Designing a nanobody against a DUF5776 domain-containing protein from Staphylococcus equorum

The target was a DUF5776 domain-containing protein from Staphylococcus equorum, with this sequence: MTADKAFVTEINLNKIEGYVSHIPKSVEVIKKCKLYETISFNNDPIKTLKPGMTLDIVDLAFTDKLTPRLKTSDGYYLTANEKFVDIIN

The starting nanobody, numbered sequentially along its chain, was: QVQLVESGGGLVQAGGTLKLSCAASGSIDIILFMAWYRQAPGKQRELVASILINGNTYYADSVKGRFTISKDNAENTLYLRMNSLKPEDTAVYYCKAIIYPSGGAFSYWGQGTQVTVSS

Here is the predicted structure of the unmutated complex.
Amino acid sequence: MTADKAFVTEINLNKIEGYVSHIPKSVEVIKKCKLYETISFNNDPIKTLKPGMTLDIVDLAFTDKLTPRLKTSDGYYLTANEKFVDIIN
Amino acid sequence: QVQLVESGGGLVQAGGTLKLSCAASGSIDIILFMAWYRQAPGKQRELVASILINGNTYYADSVKGRFTISKDNAENTLYLRMNSLKPEDTAVYYCKAIIYPSGGAFSYWGQGTQVTVSS
Repeated sequence: MTADKAFVTEINLNKIEGYVSHIPKSVEVIKKCKLYETISFNNDPIKTLKPGMTLDIVDLAFTDKLTPRLKTSDGYYLTANEKFVDIIN
Repeated sequence: QVQLVESGGGLVQAGGTLKLSCAASGSIDIILFMAWYRQAPGKQRELVASILINGNTYYADSVKGRFTISKDNAENTLYLRMNSLKPEDTAVYYCKAIIYPSGGAFSYWGQGTQVTVSS
């Protein structure tokens, strides 16, 4: 149930600043975070990701509130927040 | 449902220019992300350039300064202007869009347009 187009665009555009804004080949984890089966992070995480781990990325996904998420090659999701990941193009 | 249709490919001499278009049609609510990818024979598909809903652009290093991505929001059309083309730019070019319908955002791909740059 998407809000009207103007509402979604106007309210959530600022939320994507500080997030990965393209689809890299992979990322390196720089701060401890978690891997999830869903984009919403509402279920238990599959795995804790430690700094230095790398993950192959295949897509960028967006929650209902336009929070960007990274989709891994295995079909899982992690934060796209640049405080937690560095891009490897 | 959404369709992406690329056009503007063809054969061009090295140093030449082409402009690719990608027209999006169908049940389009909000286009969050659009991108050009390419796949050369024997290579993996690679991201060439992208544009996010907030206007942020990205270019692969191999095309930076030669290619320009742009969009026409009124026409739901993505463009790639390719200047100073090289034989290594030879590839099938694909359009991608992430579009927000009810219940989440989905990725869509076009069928591709061939670009061939002869030396």

All structures and binding outcomes described here were computed, and none was measured.

The first variant carried Tyr58His in the binder's CDR2, and the modelled interface deteriorated sharply. Tyrosine had rested against the target's loop residues His22 and Asn89. The smaller histidine still touched His22 and added a hydrogen bond to it, but lost Asn89. Elsewhere, the binder's Ser107 lost its hydrogen bond to the target's Asp59. The new bond apparently could not make up for these losses, and the starting design remained the current lead.

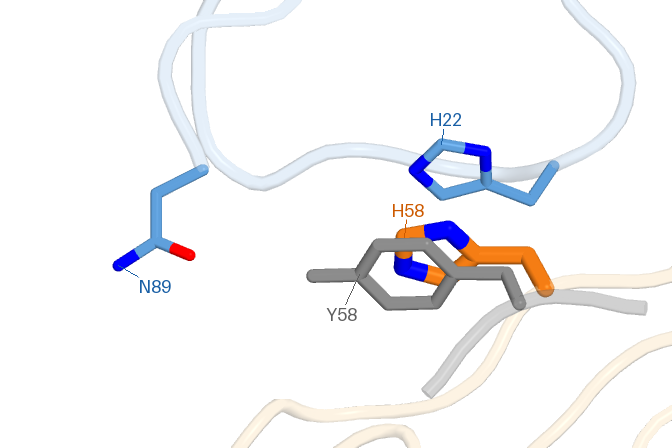
Tyr58His beside the target's His22 and Asn89, with the old side chain gray, the new one orange and target residues blue. Each close-up shows one of several predicted models, with close polar atoms joined by dashes; some don't hold up in repeat predictions, and the text doesn't count them.

Phe33Leu/Leu52Phe, in CDR1 and CDR2, came out far behind in the prediction. The binder's Phe33 had packed against the target's Ile23 and Leu60, and its Leu52 against Ile16, Ser21 and Phe62. The variant could not be placed reliably on the target. Both replacements were hydrophobic, which suggests that shape mattered as well as greasiness, although their separate effects are unknown.

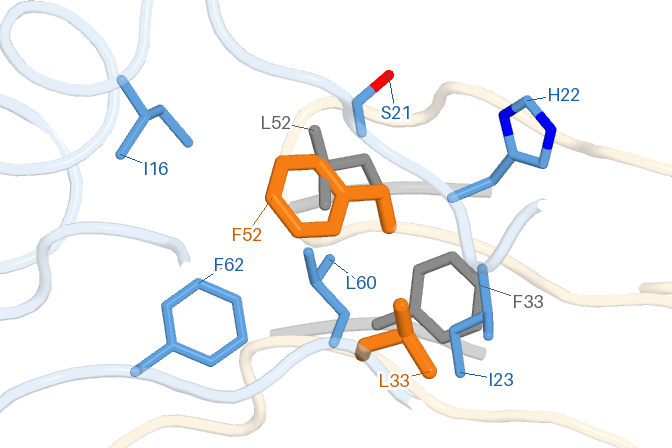
Phe33Leu/Leu52Phe with the target's Ile16, Ser21, His22, Ile23, Leu60 and Phe62.

With Ala105Ser in CDR3, the modelled interface improved. Alanine had only grazed the target's Phe62, a strand residue. Serine packed against it and hydrogen-bonded to its backbone, while the binder's neighbouring Gly104 gained a backbone hydrogen bond to the target's Asp64. A hydroxyl adds little bulk and can pair with exposed backbone groups, so it probably helped fasten CDR3 along this strand. This variant became the current lead.

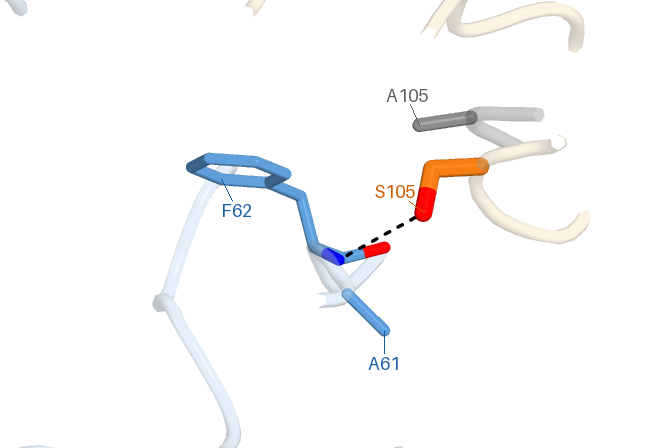
Ala105Ser beside the target's Ala61 and Phe62.

Tyr100Met, also in CDR3, came out ahead in the prediction. Tyrosine had hydrogen-bonded to the backbone of the target's Asp64 and packed against Asp64 and Leu66, whereas methionine lay against Phe62. The binder's Phe33 also gained contact with the target's His22, while its Leu32 lost Leu66. A flexible, nonpolar side chain may have let the loop settle more comfortably, even at the cost of a hydrogen bond. Met100 joined Ser105 in the current lead.

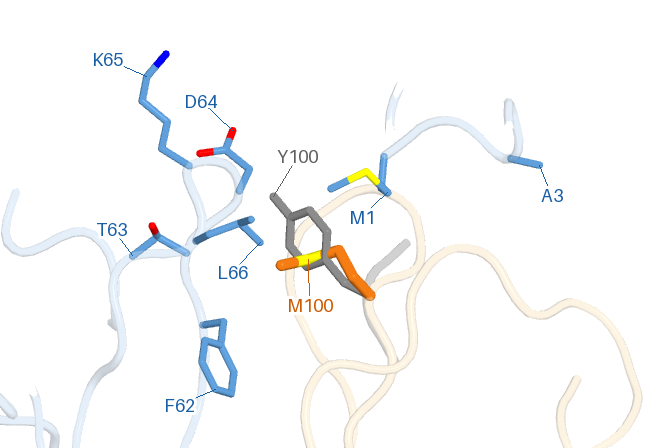
Tyr100Met with target residues including Phe62, Asp64 and Leu66.

The CDR3 replacement Ile98Trp was expected to hurt badly. Isoleucine had sat against the target's Leu60 and Phe62, a hydrophobic patch on the strand. With tryptophan, no dependable binding arrangement emerged. Its large, rigid rings may have needed more room than the site offered.

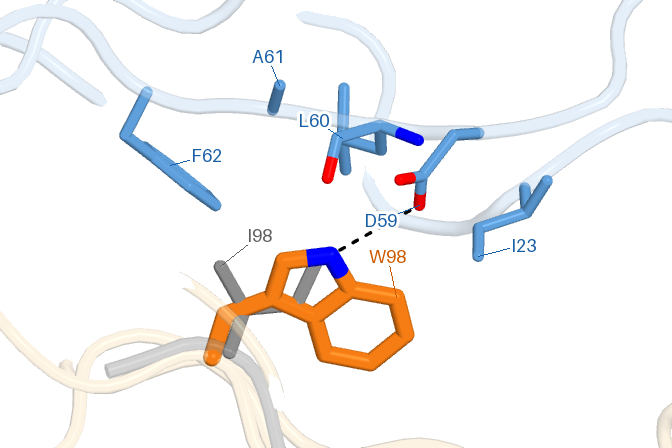
Ile98Trp with target residues including Leu60 and Phe62.

Tyr58Arg fell far behind the current lead in the prediction. In that lead, the binder's Tyr58 packed only against the target's His22. Arginine kept this contact and added a hydrogen bond to His22, and the binder's Met100 picked up the target's Leu66. These gains did not explain the result. As with histidine, a hydrogen bond to His22 seemed a poor substitute for tyrosine's broad ring.

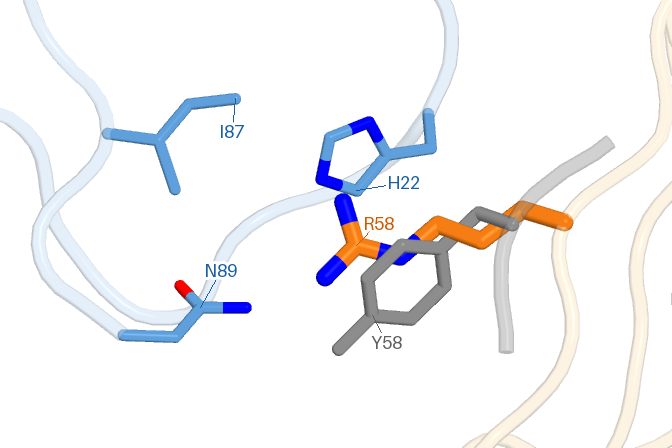
Tyr58Arg with the target's His22, Ile87 and Asn89.

When Tyr58Gln/Ser105Tyr was tried, the modelled interface deteriorated severely. The pair removed the binder's ring beside the target's His22 and put a bulky residue where serine had bonded to the target's Phe62, through both its side chain and its own backbone. The resulting complex was too uncertain to read contacts from, and either replacement, or both, could have been responsible.

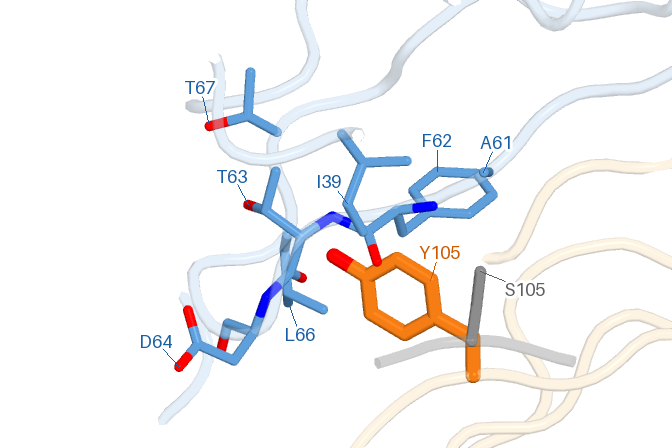
Ser105Tyr, with the variant laid onto the earlier design's pose, near target residues including Ala61, Phe62 and Thr63.

Ser105Glu, tested alone, was expected to hurt. Serine's packing and hydrogen bonds with the target's Phe62 disappeared, and the glutamate lay close to the target's Asp59. The binder's Met100 also shifted from the target's Phe62 to Leu66. Repulsion between the acidic side chains, together with the lost backbone pairing, was the likely cost. Serine stayed.

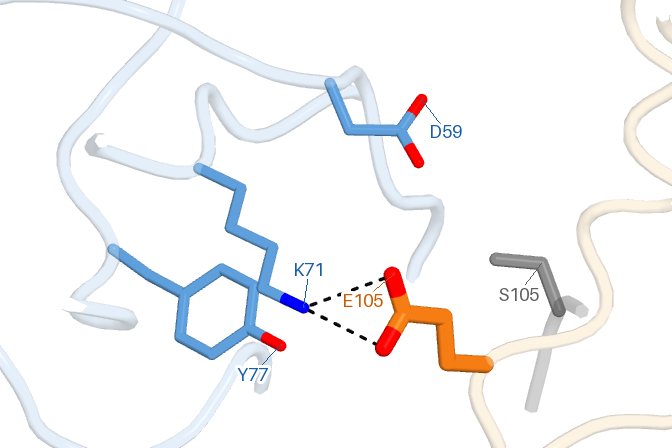
Ser105Glu, with the old binder laid onto the new pose, near the target's Asp59, Lys71 and Tyr77.

Phe33Val/Ser107Asn, in CDR1 and CDR3, came out a long way behind in the prediction. The binder's Phe33 had spanned the target's His22, Ile23 and Leu60, and its Ser107 had hydrogen-bonded to Asp59. The variant had no trustworthy docked position. Valine would cover less surface than phenylalanine, and asparagine would hold its polar groups farther out than serine, but the pair could not show which change mattered.

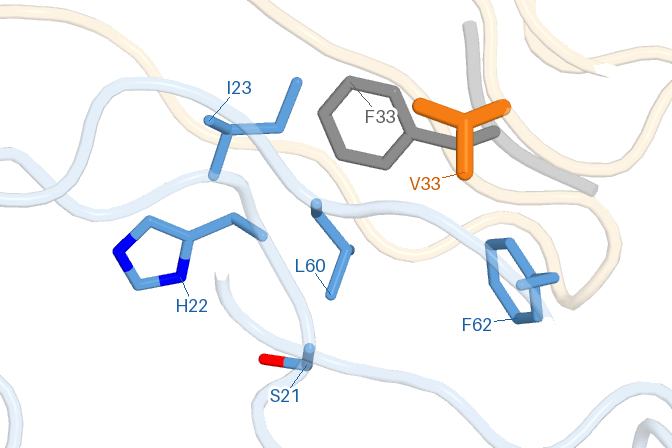
Phe33Val with target residues including His22, Ile23 and Leu60.

The modelled interface deteriorated with Met100Arg. Methionine had packed against the target's Phe62; arginine instead hydrogen-bonded to the backbone of Asp64 and touched Leu66, much as the original tyrosine had. The binder's Leu32 regained Leu66 too, but its Ser105 lost both its packing and its backbone-to-backbone bond with Phe62. Since tyrosine and arginine each fared worse than methionine, reaching for the Asp64 backbone from this position may have held CDR3 less favorably.

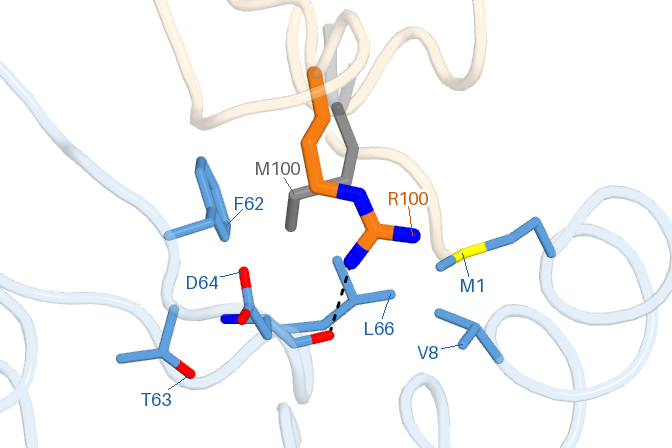
Met100Arg with target residues including Phe62, Asp64 and Leu66.

Tyr58Ile was expected to hurt greatly. Isoleucine still touched the target's His22, as tyrosine had, but the binder's Phe33 and framework residue Leu47 both lost their contacts with that histidine. Hydrophobic character alone was evidently not enough. The flat tyrosine ring may have helped seat His22 against these other binder residues.

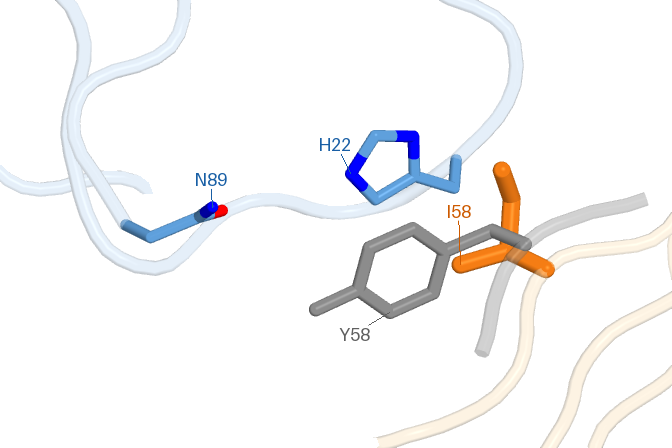
Tyr58Ile beside the target's His22 and Asn89.

With Ser107Val in CDR3, the modelled interface deteriorated steeply. Serine had donated a hydrogen bond to the target's Asp59, whereas valine, which has no hydroxyl, hardly reached it. Taking a polar partner away from a carboxylate at an interface is often costly, and that probably happened here.

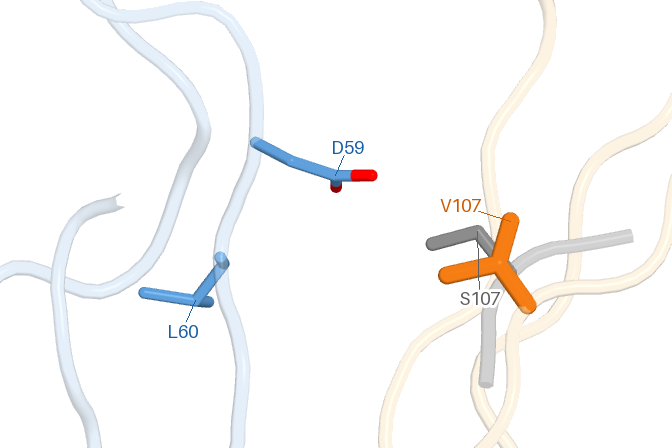
Ser107Val beside the target's Asp59 and Leu60.

Asn54Thr/Ser105Leu, in CDR2 and CDR3, ended up far behind in the prediction. The binder's Asn54 had rested on Ile16 in a target helix, and its Ser105 had been bonded to the target's Phe62. No credible complex was obtained for the pair. Losing the serine hydroxyl was a plausible cause, but the effect of Asn54Thr was never isolated.

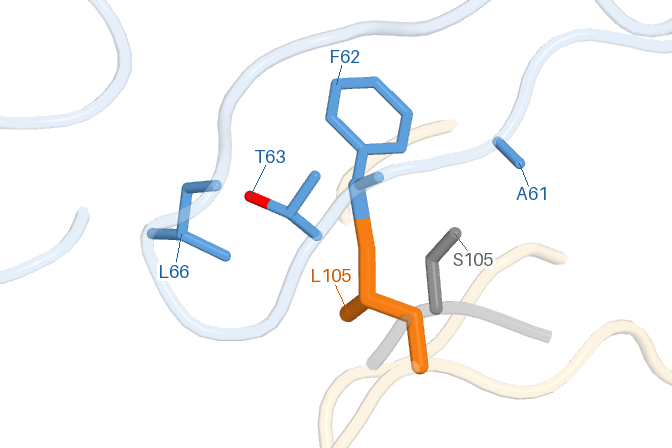
Ser105Leu with the target's Ala61, Phe62, Thr63 and Leu66.

Pro101Gly/Ser107Thr, both in CDR3, was expected to help. Neither proline nor glycine at position 101 made lasting contact with the target. Threonine kept serine's hydrogen bond to the target's Asp59 and also packed against it, while the binder's Met100 lost contact with Phe62. Threonine's extra methyl group may have tightened the fit, and glycine may have let the loop relax, so neither could be credited alone. Both were carried into the current lead.

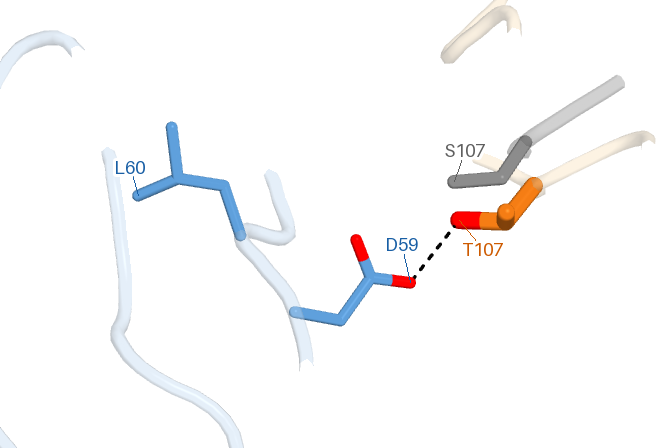
Ser107Thr beside the target's Asp59 and Leu60.

Tyr58Asn came out behind in the prediction. Asparagine still touched the target's His22, and the only contact lost was a distant one, between the binder's Ile30 and the target's Val8. The contacts explained little, though the result again suggested that tyrosine's size and shape suited this site. Tyr58 was kept.

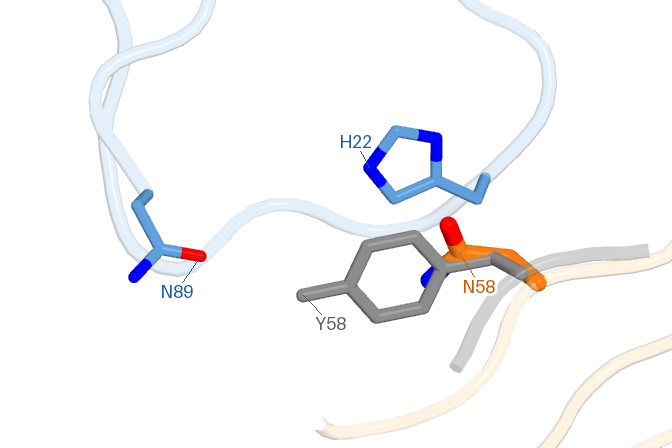
Tyr58Asn beside the target's His22 and Asn89.

Thr107Ile made the modelled interface deteriorate. Isoleucine preserved threonine's packing against the target's Asp59 but could not hydrogen-bond to it, and the binder's Phe33 lost contact with the target's His22. Together with the valine result, this pointed to the hydroxyl as the important feature at position 107, so threonine stayed.

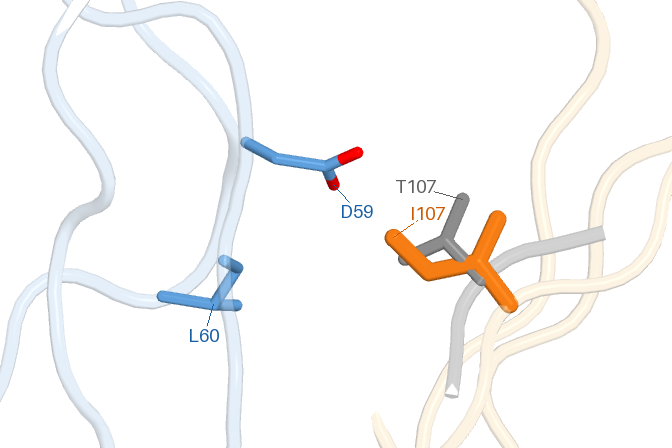
Thr107Ile beside the target's Asp59 and Leu60.

The best design overall carried Tyr100Met/Pro101Gly/Ala105Ser/Ser107Thr, all in CDR3. It came out far ahead of the starting nanobody in the prediction, and its interface was modelled with confidence. Its sequence was: QVQLVESGGGLVQAGGTLKLSCAASGSIDIILFMAWYRQAPGKQRELVASILINGNTYYADSVKGRFTISKDNAENTLYLRMNSLKPEDTAVYYCKAIIMGSGGSFTYWGQGTQVTVSS

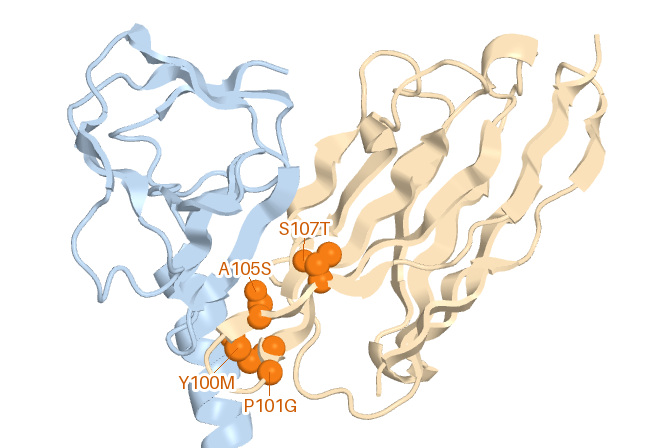
The whole final complex, with the target pale blue, the binder pale orange and the side chains that differ from the start shown as orange spheres.

The predictions favored a binder that covered the target's Ile23, Leu60 and Phe62 with well-fitted hydrophobic side chains. In the final model, the binder's Phe33 met His22, Ile23 and Leu60, its Ile98 met Leu60 and Phe62, and its Leu52 met Ile16, Ser21 and Phe62. Tryptophan was strongly disfavored at position 98, while positions 33 and 52 were changed only in pairs, so their exact needs remained less certain. Beside the target's His22, binder position 58 favored tyrosine over every alternative tried. The binder's Ile30, Leu32, Leu47 and Asn54 added packing, and its Lys96 formed a salt bridge with the target's Asp59, but none of these was tested alone.

Along the target's strand, the predictions favored small hydroxyl side chains: serine at binder position 105 for the Phe62 backbone, and threonine or serine at 107 for Asp59. Position 100 did best with flexible, nonpolar methionine, which ended up against the target's Asp64, with glycine accepted next to it at 101. The changes to avoid were an acidic residue at 105 near Asp59, a purely hydrophobic one at 107, extra bulk at 98, and giving up Tyr58 or Met100 for the sake of a new hydrogen bond.